Scientist: The target is carbonic anhydrase, with this sequence: MAEGKFATSVTCMDGRIQLPLAKWIKENYSVDYVDAITEPGVDKKVADNSDLESIKTKVGISINAHKSELIVVSGHYDCAGNPVSDEEHKSQIKKGVEVISSWNTGAKVIGVWVDDTWNVNVL

The starting minibinder is: GKLTIFFSVDPDDFDEDEFEDAFDDFVDSGNLKEFLDFLEDEADELDADILVMNDDPDIDLDDDEYYEVDAELDFFEYYDLVNAIIDVEIN

Predicted complex (target, then binder):
Amino acid sequence: MAEGKFATSVTCMDGRIQLPLAKWIKENYSVDYVDAITEPGVDKKVADNSDLESIKTKVGISINAHKSELIVVSGHYDCAGNPVSDEEHKSQIKKGVEVISSWNTGAKVIGVWVDDTWNVNVL
Amino acid sequence: GKLTIFFSVDPDDFDEDEFEDAFDDFVDSGNLKEFLDFLEDEADELDADILVMNDDPDIDLDDDEYYEVDAELDFFEYYDLVNAIIDVEIN
Repeated sequence: MAEGKFATSVTCMDGRIQLPLAKWIKENYSVDYVDAITEPGVDKKVADNSDLESIKTKVGISINAHKSELIVVSGHYDCAGNPVSDEEHKSQIKKGVEVISSWNTGAKVIGVWVDDTWNVNVL
Repeated sequence: GKLTIFFSVDPDDFDEDEFEDAFDDFVDSGNLKEFLDFLEDEADELDADILVMNDDPDIDLDDDEYYEVDAELDFFEYYDLVNAIIDVEIN
């Protein structure tokens, strides 16, 4: 079993946000590592609640094998995989939190928005 | 919706064939509660971890309902543990 504390991140694959998001999660939730589960435009995908088997499996592994107690669902500015307004993104992230919370994983689920300066904002 | 079950166990005392037989019995009978009881008993005996992720409103984990099931069992190794993943759809 891996040592240290883990969080689970459900995030866009866009490389521009990976370090800022992981750093924010580590600092704000005092975890040692962040499991990254990525899909292009993932906020739309989780909000639509469709075709989530791969994401569900990876979340389950992160929680069950790594004992993650936190799932962070994110979307970000200038997302090629989900080219909608910032406000639409935020709505989708909030809906995604509801969808993932319905899985009853036992973990806390939060939504965050990564803005045009790559700062993380809790929704 | 779908039910996904994760079972994570130390391989030294894990009987994969017995687990597969219990899974096959579940698929044949549709008796979800009996299968979950089996998993809890195995977890207690083997000090294993179970996670049950249910997002199907037609599945009641606390009820004796029998379901017509379409299910898949996969094993994989991660670190020093054997993990069983069970995906369940009801018809």

Colleague: All structures and outcomes here are computed, not measured.

Scientist: Is the interaction likely to be reinforced by L51S in the binder?

Colleague: No, likely undermined. Leu51, on the binder's second strand, lies against target Gly60, Ile63, Asn64 and Thr105. With serine, the binder has no reliable placement, perhaps because a small polar side chain cannot cover that patch. Leucine stays.

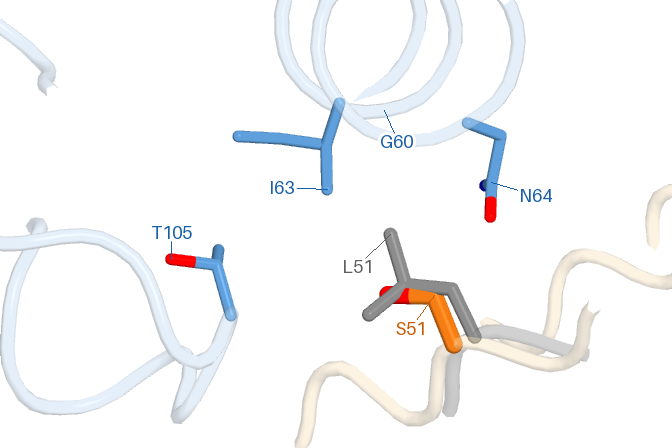
L51S beside target Gly60, Ile63, Asn64 and Thr105, with the old side chain gray, the new one orange and target residues blue. Dashes in these pictures mark polar contacts in a single prediction; only those that persist from model to model count as bonds in the text.

Scientist: Which direction does affinity move with L81E?

Colleague: It is predicted to stay put, so the parent stands. Binder Leu81, on the fourth strand, only grazes target Met1, and glutamate finds no lasting partner. There seems little to lose.

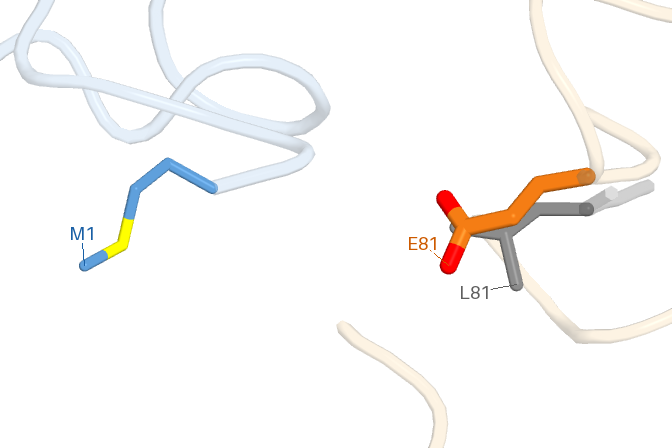
L81E near target Met1.

Scientist: Does the mutant with K2H and Y78Q lose affinity?

Colleague: No, predicted affinity is about preserved. Binder Lys2 gives up a salt bridge to target Glu53, and binder Tyr78 its packing against target Ile61, Ala65 and His66. The binder's Tyr79 picks up Ile61, which may compensate. Neither mutation is kept.

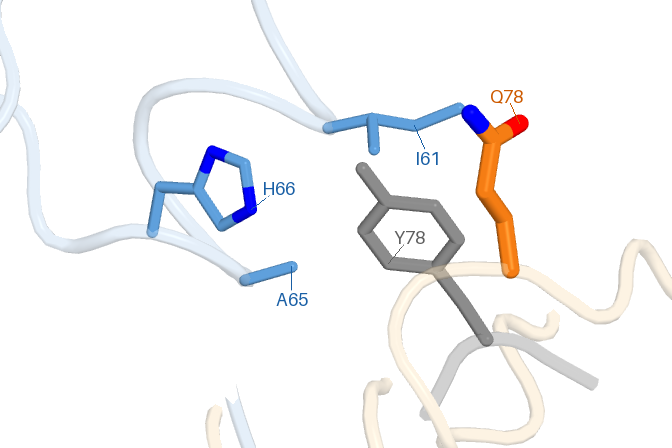
Y78Q near target Ile61, Ala65 and His66.

Scientist: Are S8A, D49N, N54K and Y78D likely to reinforce the interaction?

Colleague: Yes, likely reinforced, and this becomes the parent. Binder position 49 trades a salt bridge with target Lys67 for hydrogen bonds to target Asn64, which also gains a backbone bond from binder Ile50. The binder's Ala8 settles against target Ala65, while its Lys54 lacks the earlier backbone bond to target Asn104 and its Asp78 makes only light contact. The bonding around Asn64 may outweigh the losses, but no single mutation can be credited.

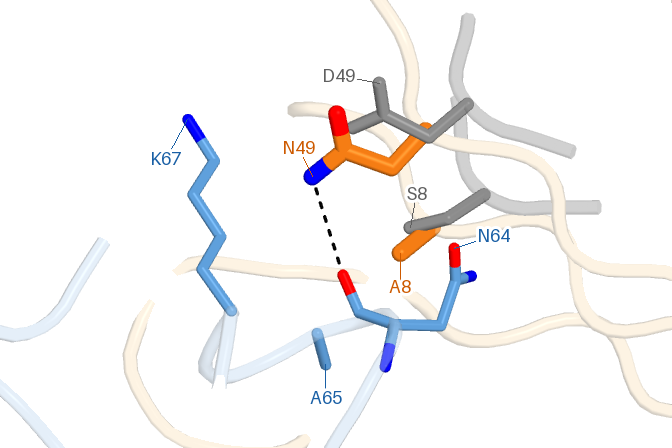
D49N and S8A near target Asn64, Ala65 and Lys67.

Scientist: Where does affinity go with F7M, N49D, K54A and D78E?

Colleague: Downward in the prediction, so the parent stays. Binder Asp49 recovers the salt bridge to target Lys67, but binder Phe6 and Ile50 lose backbone bonds to target Asn64, although Ala8 gains one. The other mutated positions touch lightly before and after. This suggests that bonding around Asn64 matters more than the charge pair.

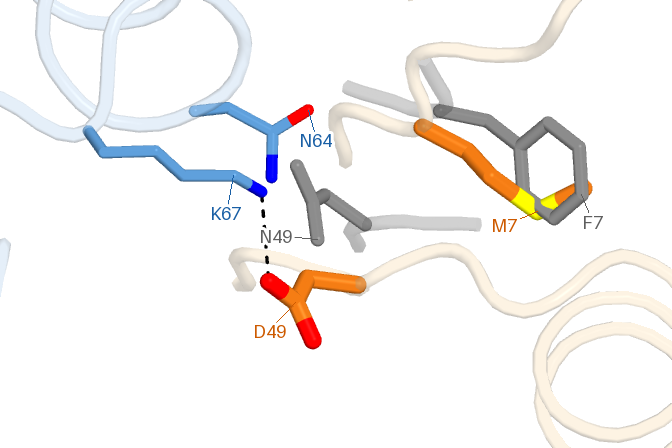
N49D and F7M near target Asn64 and Lys67.

Scientist: Does the F76I mutant lose affinity?

Colleague: No, it gains predicted affinity and is carried forward. Phe76, on the binder's third strand, rests on target Ile61, whereas isoleucine only brushes that residue and Thr57. Binder Asn83 now meets Ile61, and binder Asp55 no longer sits near the like charge of target Glu53. The smaller side chain may let the sheet settle better.

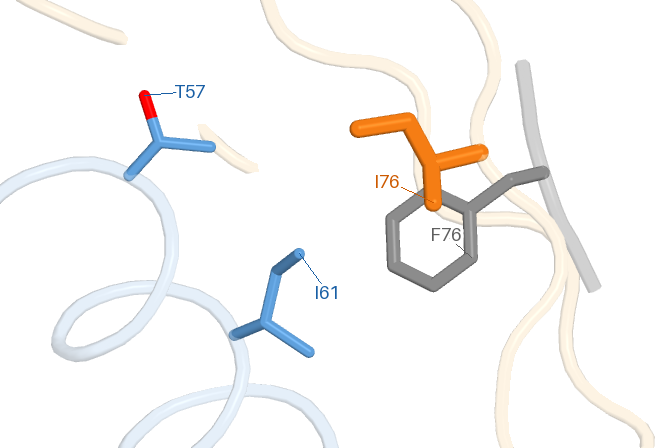
F76I near target Thr57 and Ile61.

Scientist: Is M53F likely to reinforce the interaction?

Colleague: No, likely undermined, so methionine stays. Met53, on the binder's second strand, fits against target Lys56, Trp103 and Thr105. Phenylalanine exchanges Trp103 for target Gly60, which binder Leu51 loses. A flexible chain probably suits this site better than a rigid ring.

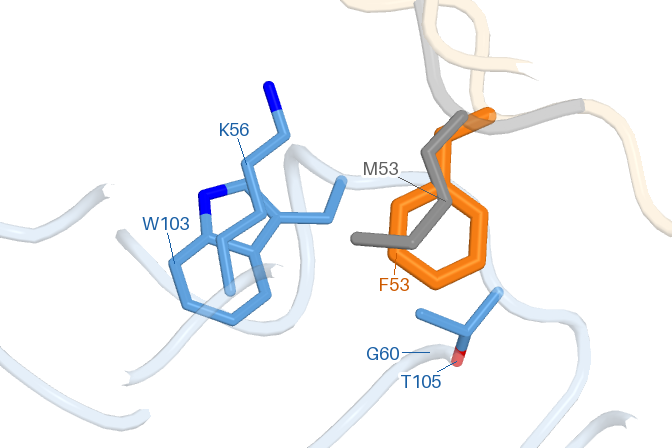
M53F near target Lys56, Gly60, Trp103 and Thr105.

Scientist: Which way does affinity move with E45D, N49D, L51Y and N83F?

Colleague: Sharply downward, as modelled, and none is kept. No dependable complex emerges. In the parent, Asn49 and Leu51 engage target Asn64, Asn83 meets target Ile61, and Glu45 has no lasting contact. The new rings may crowd the target helix, but their effects cannot be separated from the rest.

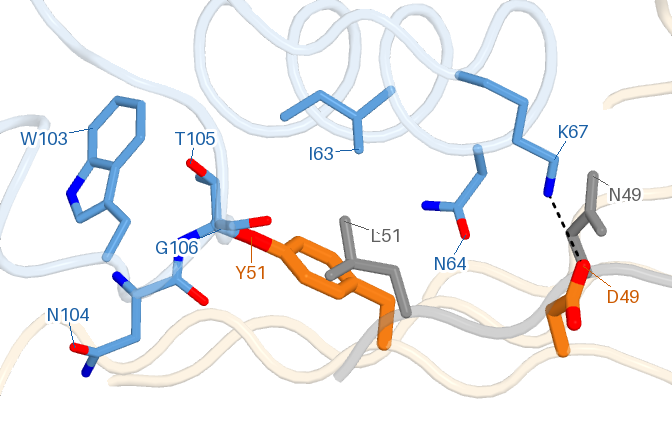
L51Y and N49D near target Ile63, Asn64, Lys67 and Thr105.

Scientist: Does the mutant with E34A and I50V lose affinity?

Colleague: No, computed affinity is roughly preserved, and the parent remains. Position 34, on the binder's second helix, has no stable contact either way. Binder Val50 keeps isoleucine's bond to target Asn64, plausibly because that bond uses the backbone.

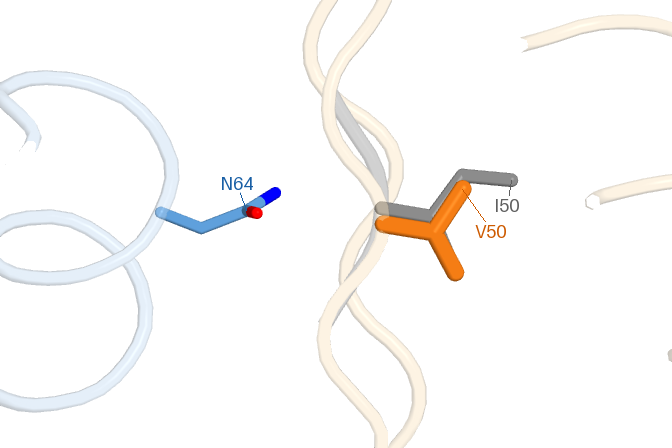
I50V near target Asn64.

Scientist: Are A8P, L51M, L81F and N83M likely to strengthen the interaction?

Colleague: No, likely much weakened, with no trustworthy placement, so all are dropped. The parent's Ala8 and Leu81 lie against target Ala65, and its Leu51 and Asn83 meet the same helix. Proline could distort the first strand, or the larger residues could fit poorly.

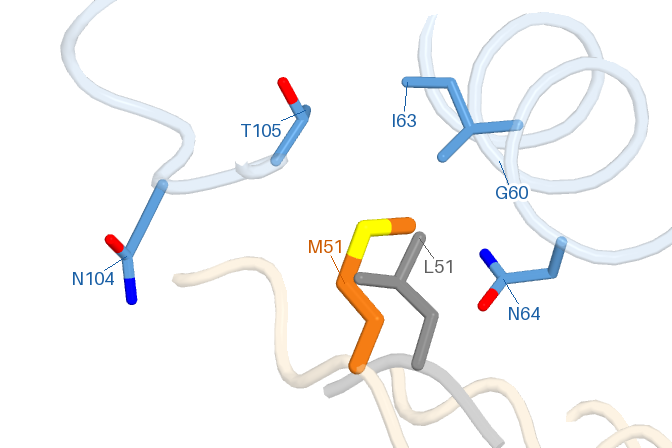
L51M near target Gly60, Ile63, Asn64 and Thr105.

Scientist: Which direction does affinity take with I50L, Y79K, N83W and I85S?

Colleague: Steeply downward in the prediction, so the parent stays. Its Ile50 bonds to target Asn64, its Tyr79 meets target Ala2 and His66, and its Asn83 and Ile85 contact target Ile61. Putting bulky tryptophan and small polar serine by Ile61 may spoil the fit, but the mutant's placement is too uncertain to tell.

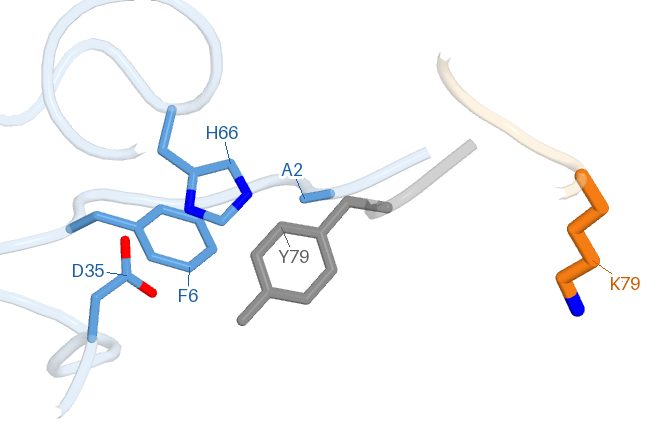
Y79K, overlaid on the parent's pose, near target Ala2, Phe6, Asp35 and His66.

Scientist: Does the mutant with P11E and E77P lose affinity?

Colleague: No, it is predicted to gain, and becomes the parent. Neither binder position, 11 in a loop or 77 on the third strand, holds a target contact before or after, and binder Tyr79 loses its packing against target His66. The contacts don't explain this gain.

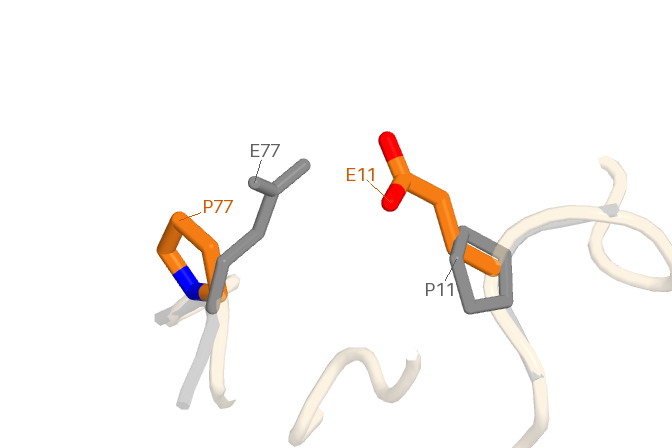
P11E and E77P, with no target residue close enough to draw.

Scientist: Is the interaction likely to be reinforced by F6Q and L51F?

Colleague: No, likely badly undermined, and both are discarded. Phe6, on the binder's first strand, covers target Thr57, Gly60 and Asn64. Glutamine keeps Gly60 and bonds to the target backbone at Thr57 and Ile61. Binder Phe51 lacks leucine's contact with target Ile63, and binder Asn49 and Ile50 lose their bonds to Asn64. The new polar contacts apparently cannot replace the old fit.

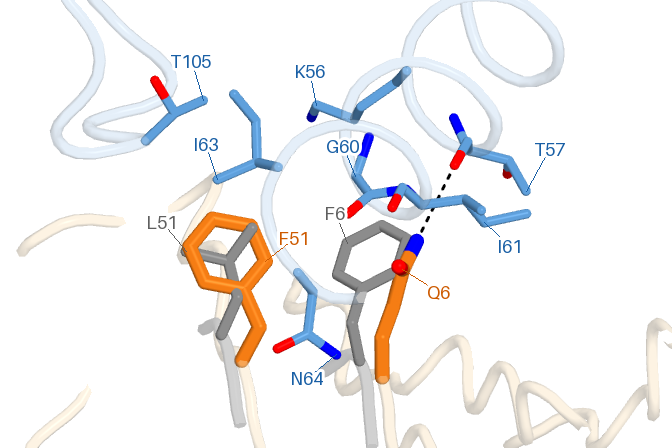
F6Q and L51F near target Thr57, Gly60, Ile61, Ile63 and Asn64.

Scientist: Where does affinity move with L51Q?

Colleague: Downward, as computed, so leucine stays. Binder Gln51 still engages target Asn64 but loses the packing against Gly60, Ile63 and Thr105. As with serine, a polar side chain seems ill suited to this patch.

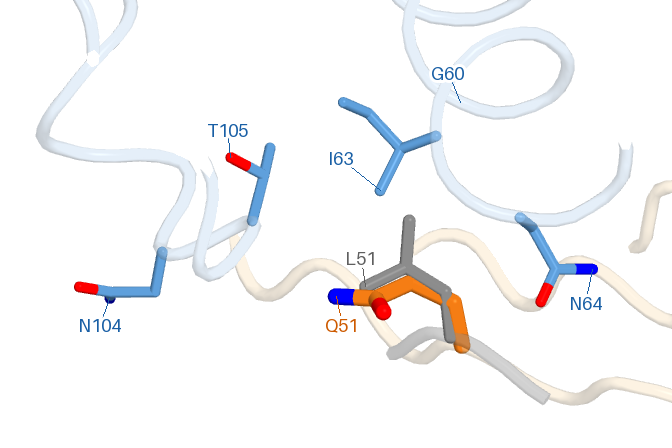
L51Q near target Gly60, Ile63, Asn64 and Thr105.

Scientist: Does the mutant with F7Y, E45K, D55E and I85V lose affinity?

Colleague: No, it gains predicted affinity, and all are kept. Glu55, in a binder loop, retains the salt bridge to target Lys56 and adds packing, perhaps through its longer reach. Binder position 85 shifts from target Ile61 to Thr57, and binder Lys54 gains a backbone bond to target Asn104. Binder position 7 still only skims the target, and 45 stays without a stable contact. The gain belongs to the set.

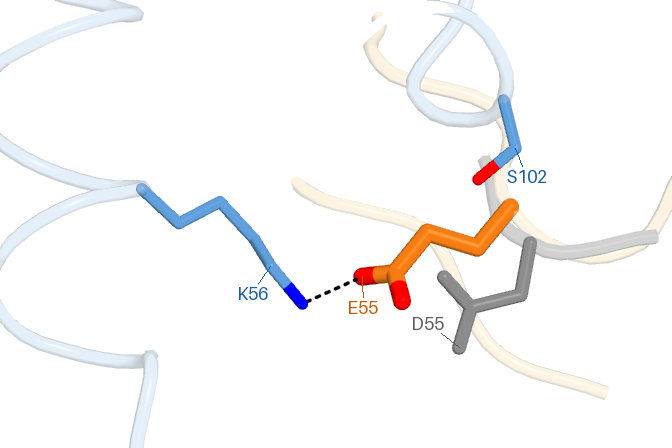
D55E near target Lys56 and Ser102.

Scientist: Are M53I, K54Q, E55F and D80L likely to reinforce the interaction?

Colleague: No, likely severely undermined, with no reliable complex, so the parent stands. Its Met53 meets target Trp103, its Lys54 bonds to target Asn104, its Glu55 pairs with target Lys56, and its Asp80 bonds to the backbone of target Met1. Phenylalanine and leucine cannot replace those acids' polar interactions, which may contribute.

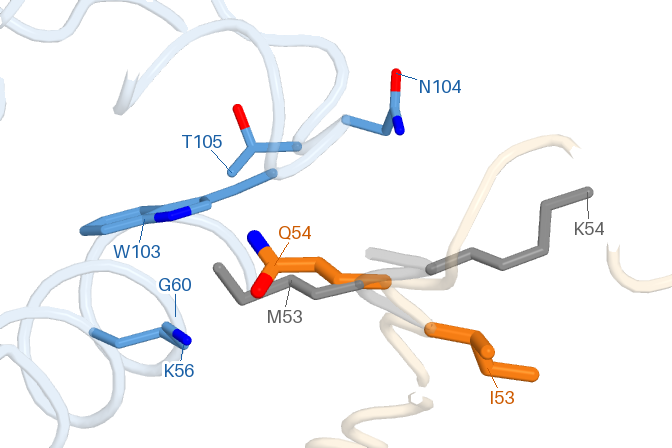
M53I and K54Q, overlaid on the parent's pose, near target Lys56, Trp103, Asn104 and Thr105.

Scientist: Which design is best overall?

Colleague: The one carrying F7Y, S8A, P11E, E45K, D49N, N54K, D55E, F76I, E77P, Y78D and I85V, which is predicted to bind far better than the start.

Its sequence is: GKLTIFYAVDEDDFDEDEFEDAFDDFVDSGNLKEFLDFLEDEADKLDANILVMKEDPDIDLDDDEYYEVDAELDFIPDYDLVNAVIDVEIN

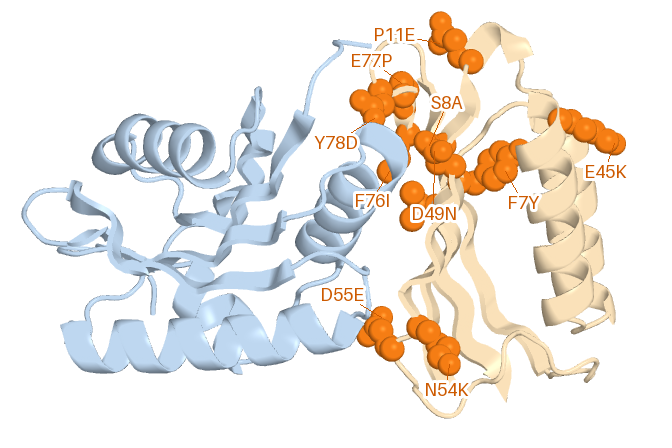
The final complex, with the target pale blue, the binder pale orange and side chains that differ from the start as orange spheres.

Scientist: What does this target want from a binder?

Colleague: The predictions favor a sheet laying nonpolar side chains along the target helix from Lys56 to His66. The clearest cases are binder Leu51 against target Ile63, Asn64 and Thr105, and flexible Met53 against target Trp103. Isoleucine is preferred to phenylalanine at binder position 76, beside target Ile61. The binder's aromatic Phe6 and small Ala8 extend this face, though neither is tested alone.

Around that core, the favored designs hydrogen-bond to target Asn64 through binder Asn49 and the backbone at 6, 50 and 51, and pair an acid at binder position 55 with target Lys56. That evidence comes from combined mutations.

The predictions disfavor polar residues at binder position 51 and phenylalanine at 53. Combinations that put a ring at 51 or a bulky residue at 83, or that disrupt the bonds to target Asn64, also fare poorly.